The binder covers a surface of Transcription elongation factor 1 homolog, from Rhabditida, formed by a helix and a neighbouring loop, and it also reaches the target's highly charged tail. The helix and loop offer hydrophobic side chains bordered by polar and acidic ones.

Target sequence: MGKRKSSARKAPTKVKAIMPMPKIFPCIYCQVEDSVECRLDLTKNIGVVNCRNCSEGFSMKIHYLNLEIDVYNAWVDHLEELNNDDNDGGGERKRSKKTRHDDDSD

The starting design is an 88-residue minibinder: PKLIDVIDYDRKLTKKEIERIIEEIAKEYGLDKIISYYVREYEKEENYYSINIFLKSKSKTLFINMRAYKYDGIYSSVRMRVFLNPNQ

Co-folded model of the target and the binder:
Amino acid sequence: MGKRKSSARKAPTKVKAIMPMPKIFPCIYCQVEDSVECRLDLTKNIGVVNCRNCSEGFSMKIHYLNLEIDVYNAWVDHLEELNNDDNDGGGERKRSKKTRHDDDSD
Amino acid sequence: PKLIDVIDYDRKLTKKEIERIIEEIAKEYGLDKIISYYVREYEKEENYYSINIFLKSKSKTLFINMRAYKYDGIYSSVRMRVFLNPNQ
């Protein structure tokens, strides 16, 4: 019995943490599904993602509360930062705020 | 991958509205026939989610990272970062 004991008639439909630890992700570079493995090394406090198809990857410091998705999300953030550096030549920022409704401010 | 768009929505959005927005983005950037679609939603912090969406067509692949608060099935403060890769 250990979890979930009888509490509920409905423990609010929470998917309840059935977070199947996703350790494999799509590559944000080559976009092949299931090509990126994430490893969390809590003895070294390092999280690593690496694509088996194109070899792109990312690593960052982690702590015990981090999940694999945190490293993957940080990789996305890093990709955005790299793209921001590249736009210095144009001076044009990305078109943020492209509300397709009527707000247009560039 | 190239960051081609960053879109902020200040109003609350349902899942259906988000799906429609994603379809519109795909059309705008030339993905007219989606041959595969992959979505994963992960909670980063309490009620704050990161959603990774990959859409692939014959010629291009689109990666959309969406971050939003979600309460009661409704998304708010949605920000989408759109990355485009040529096919391959």

All structures and binding outcomes here come from computational prediction, and none has been measured experimentally. Each trial makes one or more substitutions in the binder and is compared with the parent, the best design up to that point.

What does p.Leu3Ile do, given that Leu3, in the binder's opening loop, rests against Glu80 and Asn83 of the target helix and makes a backbone hydrogen bond to Asn83?

Predicted binding is reduced, and the starting design remains the parent. The variant cannot be placed reliably on the target, so its contacts are unknown. Isoleucine branches closer to the backbone than leucine, which may fit poorly where the backbone itself makes a bond.

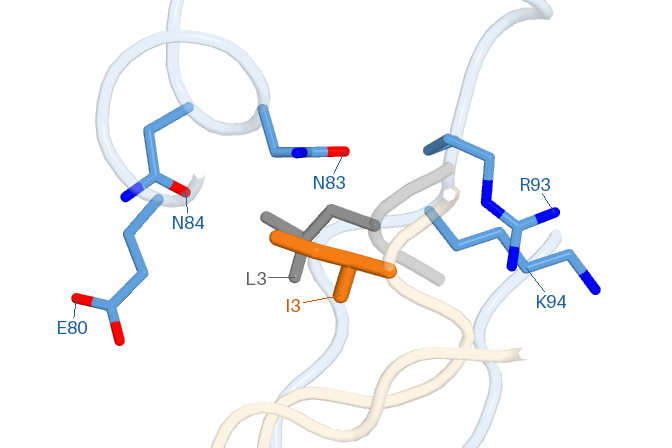
The p.Leu3Ile site near target Glu80 and Asn83, with the old side chain gray, the new one orange and target residues blue. These views use one predicted model apiece and draw its polar contacts as dashes; a bond that most other predictions lack is treated as absent in the text.

Binder Lys56 only grazes target Gln31, while binder Arg81 forms salt bridges with target Asp77 and Glu80 and lies against the latter. How does p.Lys56Glu with p.Arg81Trp fare?

The pair is predicted to destabilize the complex and is dropped. No dependable binding mode emerges. Removing positive charge opposite an acidic surface is a plausible cause, but both substitutions do that, and their effects cannot be separated.

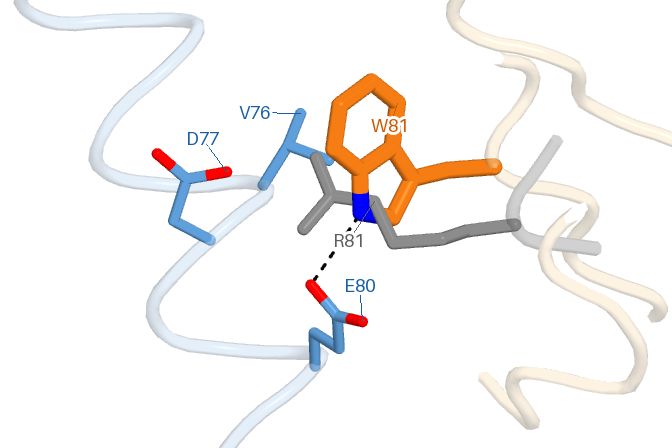
The p.Arg81Trp site with target Val76, Asp77 and Glu80.

What follows from p.Phe63Gln, which replaces a ring on the binder's fourth strand that sits against target Ile28 and Val76?

Predicted binding is greatly reduced, so Phe63 stays. The variant's position on the target is uncertain. A polar amide is probably a poor replacement for a ring that covers hydrophobic side chains from both the target's loop and its helix.

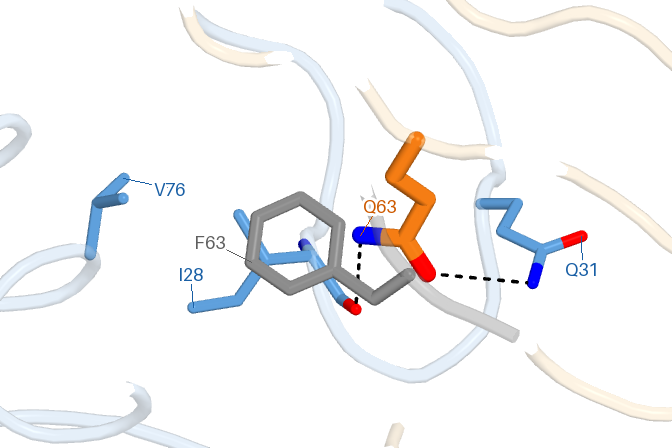
The p.Phe63Gln site with target Ile28, Gln31 and Val76.

How does p.Arg81Lys alone affect the design, at the residue that pairs with target Asp77 and Glu80?

It is predicted to stabilize the complex, and the variant becomes the parent. Lys81 keeps the same salt bridges, but the binder shifts. Its Tyr38 and Arg40 gain a hydrogen bond and a salt bridge, respectively, to target Asp34, and its Pro1 reaches target Ile28. Some contacts go, including the backbone bond from binder Pro1 to target Asn83 and that of binder Phe63 with target Val76. The slimmer lysine may let the binder settle into a better position.

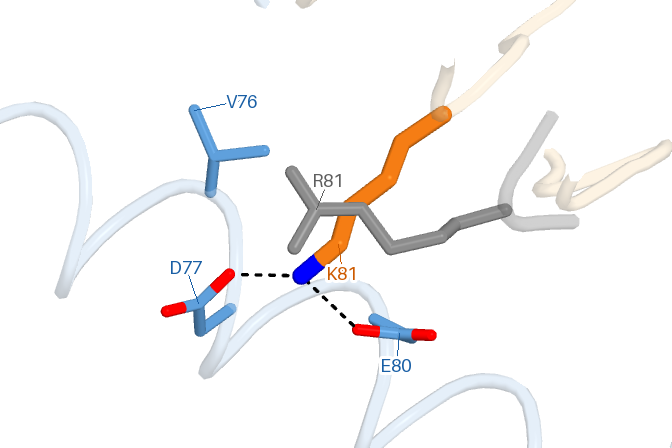
The p.Arg81Lys site with target Val76, Asp77 and Glu80.

Ile25, in the binder's first helix, has no lasting target contact, whereas binder Lys44 touches target Ile69 and forms a salt bridge with target Asp70. What comes of p.Ile25Leu with p.Lys44Ser?

The variant is superior by the score, and both substitutions are carried forward. Leu25 also stays off the target, and Ser44 merely brushes target Leu67, Ile69 and Asp70. Binder Pro1 regains its bond to target Asn83, and binder Phe83 meets target Ile28. The salt bridge appears dispensable, but the local contacts do not explain the gain, and neither substitution can be credited alone.

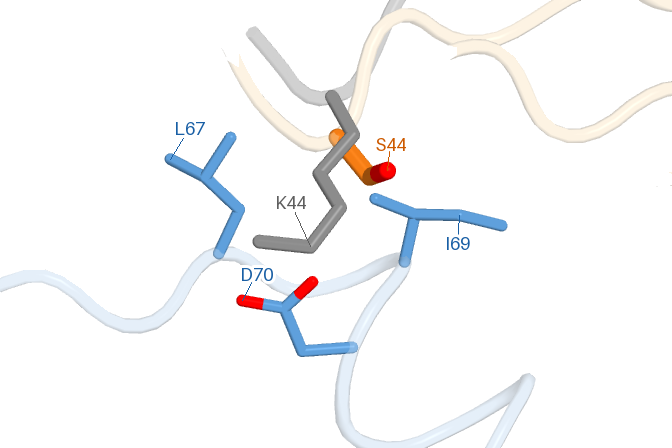
The p.Lys44Ser site with target Leu67, Ile69 and Asp70.

Binder Arg67 lies along target Asn73, hydrogen-bonds to its backbone and forms a salt bridge with target Asp77. What is the effect of p.Arg67Gln?

The substitution is predicted to destabilize the complex severely and is discarded. Gln67 hardly reaches Asn73, and binder Tyr42 and Phe83 lose their contacts with target Ile24 and Ile28, respectively. The shorter, neutral glutamine probably lacks both the reach and the charge needed to hold this part of the helix.

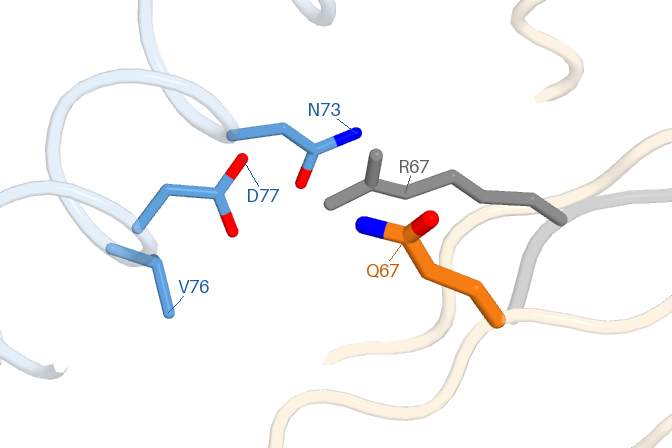
The p.Arg67Gln site with target Asn73, Val76 and Asp77.

What happens with p.Glu43Asp and p.Phe54Met, where binder Glu43 skims target Leu67 and Ile69 and binder Phe54 covers target Pro26, Gln31 and Glu33?

Predicted binding is greatly improved, and this variant is the new parent. Asp43 remains peripheral, and Met54 touches only Gln31. Binder Ser36 now hydrogen-bonds to target Glu33, binder Phe63 reaches target Pro26, and binder Pro1 meets target Leu79, although binder Asn85 loses contacts with the target loop. Flexible methionine may leave room for its neighbours to engage that loop, but the trial does not isolate it from Asp43.

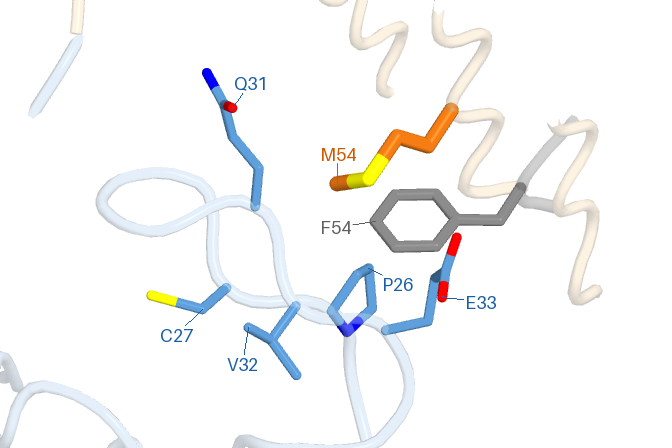
The p.Phe54Met site with target Pro26, Gln31, Glu33 and nearby loop residues.

Binder Asn52 nestles against target Pro26 and Tyr72, and binder Asn85 just brushes target Gln31. How does the design respond to p.Asn52Trp with p.Asn85His?

It is far inferior by the score, and neither substitution is kept. The prediction yields no trustworthy arrangement of the complex. Tryptophan may be too large for the space between the target's loop and helix, though His85 could also contribute.

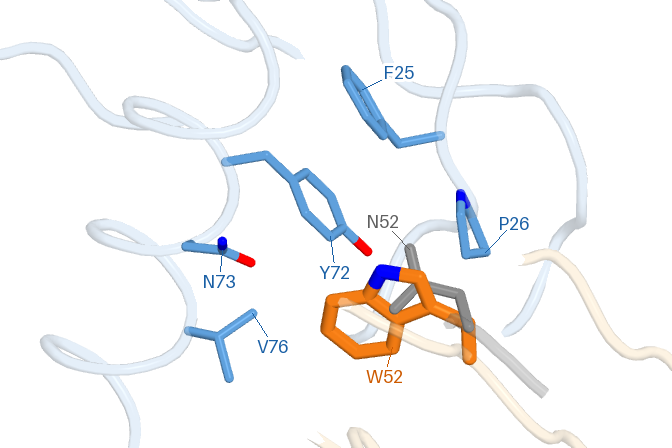
The p.Asn52Trp site with target Pro26, Tyr72 and their neighbours.

What does p.Asn65Lys bring to a binder position that hydrogen-bonds to target Asn73 and touches target Val76?

Predicted binding is sharply reduced, leaving the parent in place. Lys65 keeps both contacts, but binder Arg67 loses its bond to the backbone of target Asn73, and binder Ile7 and Tyr9 leave target Arg100. The longer side chain may disturb the neighbouring Arg67.

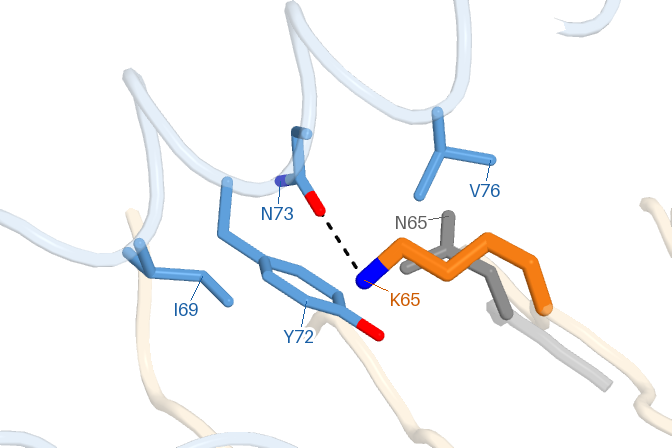
The p.Asn65Lys site with target Ile69, Tyr72, Asn73 and Val76.

Binder Pro1 contacts target Ile28, Tyr29 and Leu79 and bonds through its backbone to target Asn83, while binder Met54 touches target Gln31. What results from p.Pro1Met with p.Met54Phe?

Together they are predicted to destabilize the complex strongly, and both are rejected. Met1 retains only Ile28. Phe54 spreads over target Pro26, Cys27, Gln31 and Glu33, while binder Phe83 loses target Ile28. Broader contact at position 54 therefore does not rescue this variant. Losing the compact fit of proline may matter, as may the return of the ring.

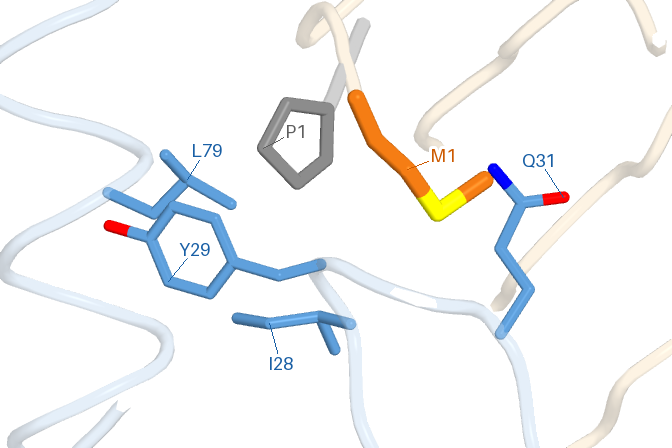
The p.Pro1Met site with target Ile28, Tyr29, Gln31 and Leu79.

With binder Lys81 bridging target Asp77 and Glu80, how does p.Lys81Arg perform in the current parent?

The variant is far inferior by the score, so lysine is retained. Arg81 makes the same salt bridges and also touches target Val76, but binder Asn65 and Arg67 lose their hydrogen bonds to target Asn73. As in the earlier comparison of these residues, charge cannot account for the difference. The broader tip of arginine may alter how the binder sits on the helix.

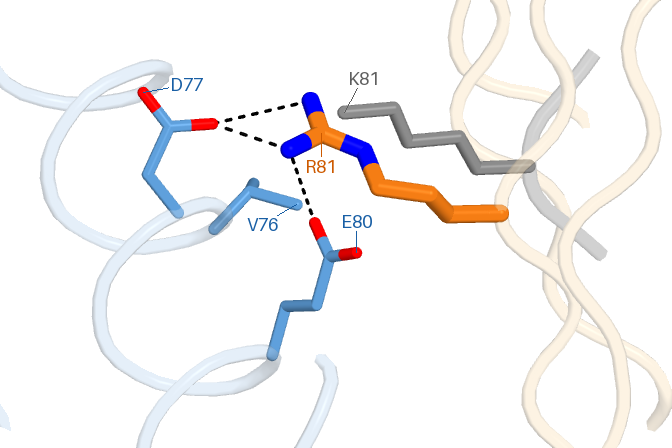
The p.Lys81Arg site with target Val76, Asp77 and Glu80.

Binder Glu28 forms a salt bridge with target Arg100, and binder Asn65 contacts target Asn73 and Val76. What do p.Glu28Asp and p.Asn65Gln do together?

Predicted binding is much reduced, and the pair is set aside. The shorter Asp28 has no persistent target contact. Gln65 preserves the local contacts, yet binder Arg67 loses its hold on target Asn73 and binder Asn52 leaves target Tyr72. The resemblance to Lys65 suggests that extra length at position 65 is disruptive, although the lost salt bridge may share the blame.

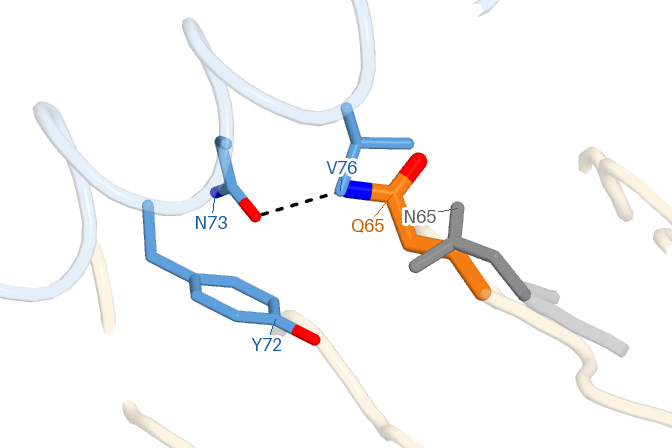
The p.Asn65Gln site with target Tyr72, Asn73 and Val76.

How do p.Arg11Asp and p.Leu84Glu fare, when binder Arg11 only grazes target Asp103 and Asp104 and binder Leu84 has no regular target contact?

They are predicted to destabilize the complex and are not carried forward. Neither new residue engages the target consistently, and binder Gln88 loses target Cys30 and Gln31. Asp11 might be repelled by the acidic end of the tail, or Glu84 might unsettle the binder's own strand, but the contacts establish neither cause.

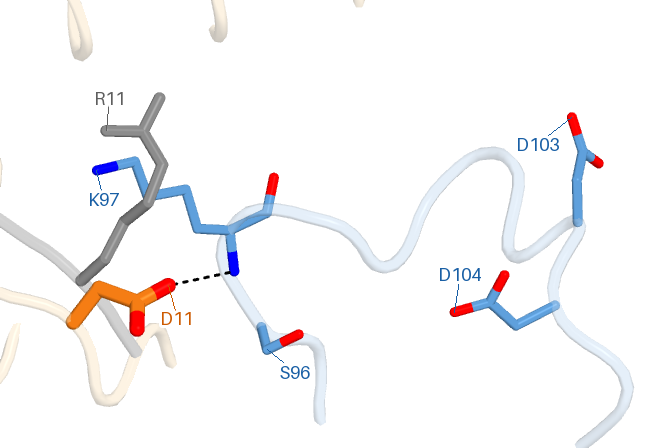
The p.Arg11Asp site with target Ser96, Lys97, Asp103 and Asp104.

What is the outcome of p.Lys81Tyr, which puts an aromatic ring in place of the binder's salt-bridge partner for target Asp77 and Glu80?

Predicted binding is reduced, and Lys81 stays. Tyr81 lies against target Val76 and Glu80 without salt bridges, and binder Pro1 loses its bond to target Asn83. The missing charge probably costs something, yet arginine fares worse in the same parent, so shape seems to matter too.

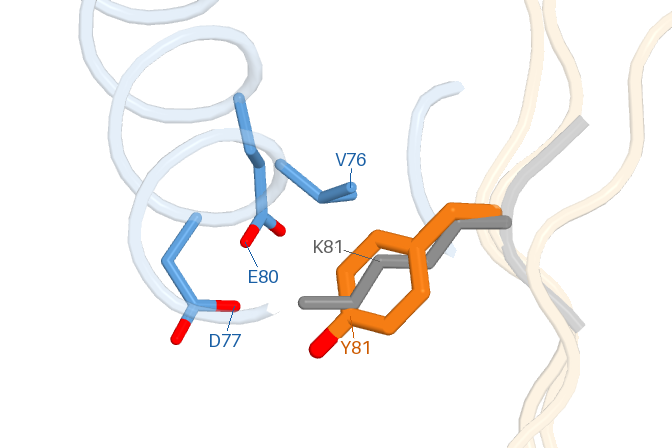
The p.Lys81Tyr site with target Val76, Asp77 and Glu80.

Binder Asp5 pairs with target Arg100, and binder Tyr42 touches target Phe25 and Ile69 while hydrogen-bonding to the backbone of target Ile24. What changes with p.Asp5Thr and p.Tyr42Trp?

Predicted binding is essentially unchanged, and the parent stands. Thr5 only skims target Lys94, while Trp42 keeps Phe25 and Ile69 without the hydrogen bond. Binder Ile7 and Tyr9 also leave target Arg100, and binder Tyr38 loses its bond to target Asp34. These links may contribute little, unless the larger ring compensates for them.

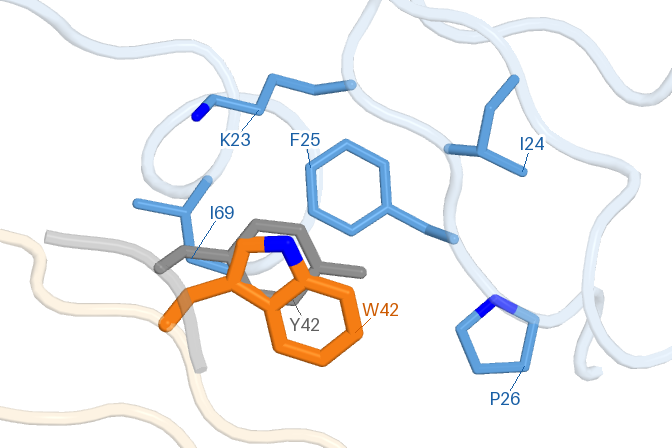
The p.Tyr42Trp site with target Ile24, Phe25, Ile69 and their neighbours.

Binder Asp8 forms a salt bridge with target Lys97 and a backbone bond with target Lys98, and binder Arg11 lightly contacts target Asp103 and Asp104. Where do p.Asp8Gly and p.Arg11Gln leave the design?

It is about level with the parent by the score, and the substitutions are not adopted. Gly8 makes backbone bonds to target Glu92, Arg93 and Arg95 instead, and Gln11 rests against target Lys97. The tail is probably flexible enough to adopt several similarly favorable arrangements.

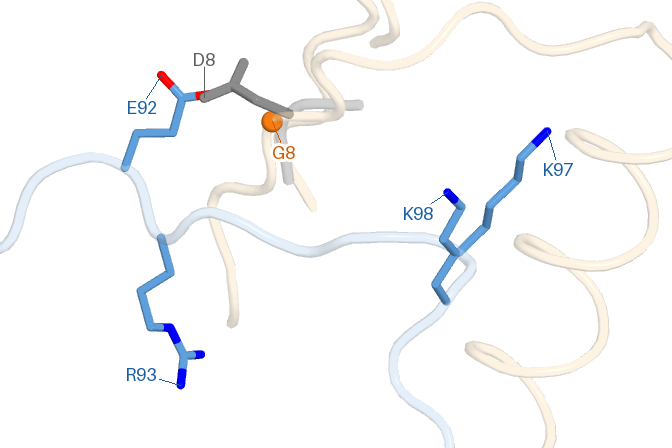
The p.Asp8Gly site with target Glu92, Arg93, Lys97 and Lys98.

The best design overall carries p.Ile25Leu, p.Glu43Asp, p.Lys44Ser, p.Phe54Met and p.Arg81Lys. Its predicted binding is greatly improved over the start, and its interface is modelled with confidence.

Final sequence: PKLIDVIDYDRKLTKKEIERIIEELAKEYGLDKIISYYVREYDSEENYYSINIMLKSKSKTLFINMRAYKYDGIYSSVRMKVFLNPNQ

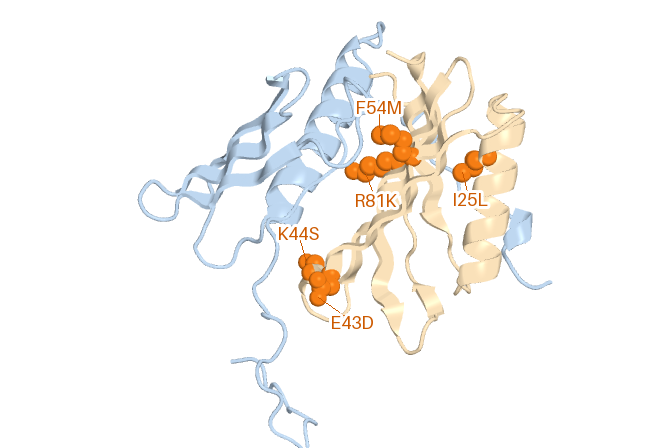
The final complex, with the target pale blue, the binder pale orange and side chains that differ from the start shown as orange spheres.

The predictions favor a binder that covers the target's hydrophobic loop and helix residues while meeting the helix's acids with well-fitted positive side chains. Binder Phe63 supplies a ring against target Pro26 and Ile28, and binder Pro1 and Phe83 cover target Ile28 and Leu79. At the helix, the favored binder residues are a long, charged Arg67 for target Asn73 and Asp77, a short, polar Asn65 beside it, lysine at position 81 for target Asp77 and Glu80, and leucine at position 3. A small Asn52 and a flexible Met54 appear to suit the target loop, though that evidence comes only from paired substitutions.

The predictions disfavor glutamine at binder positions 63 and 67, longer side chains at 65, bulkier ones at 81 and isoleucine at 3. Some contacts with the target's tail can be rearranged at little predicted cost, so the fit against the loop and helix deserves priority.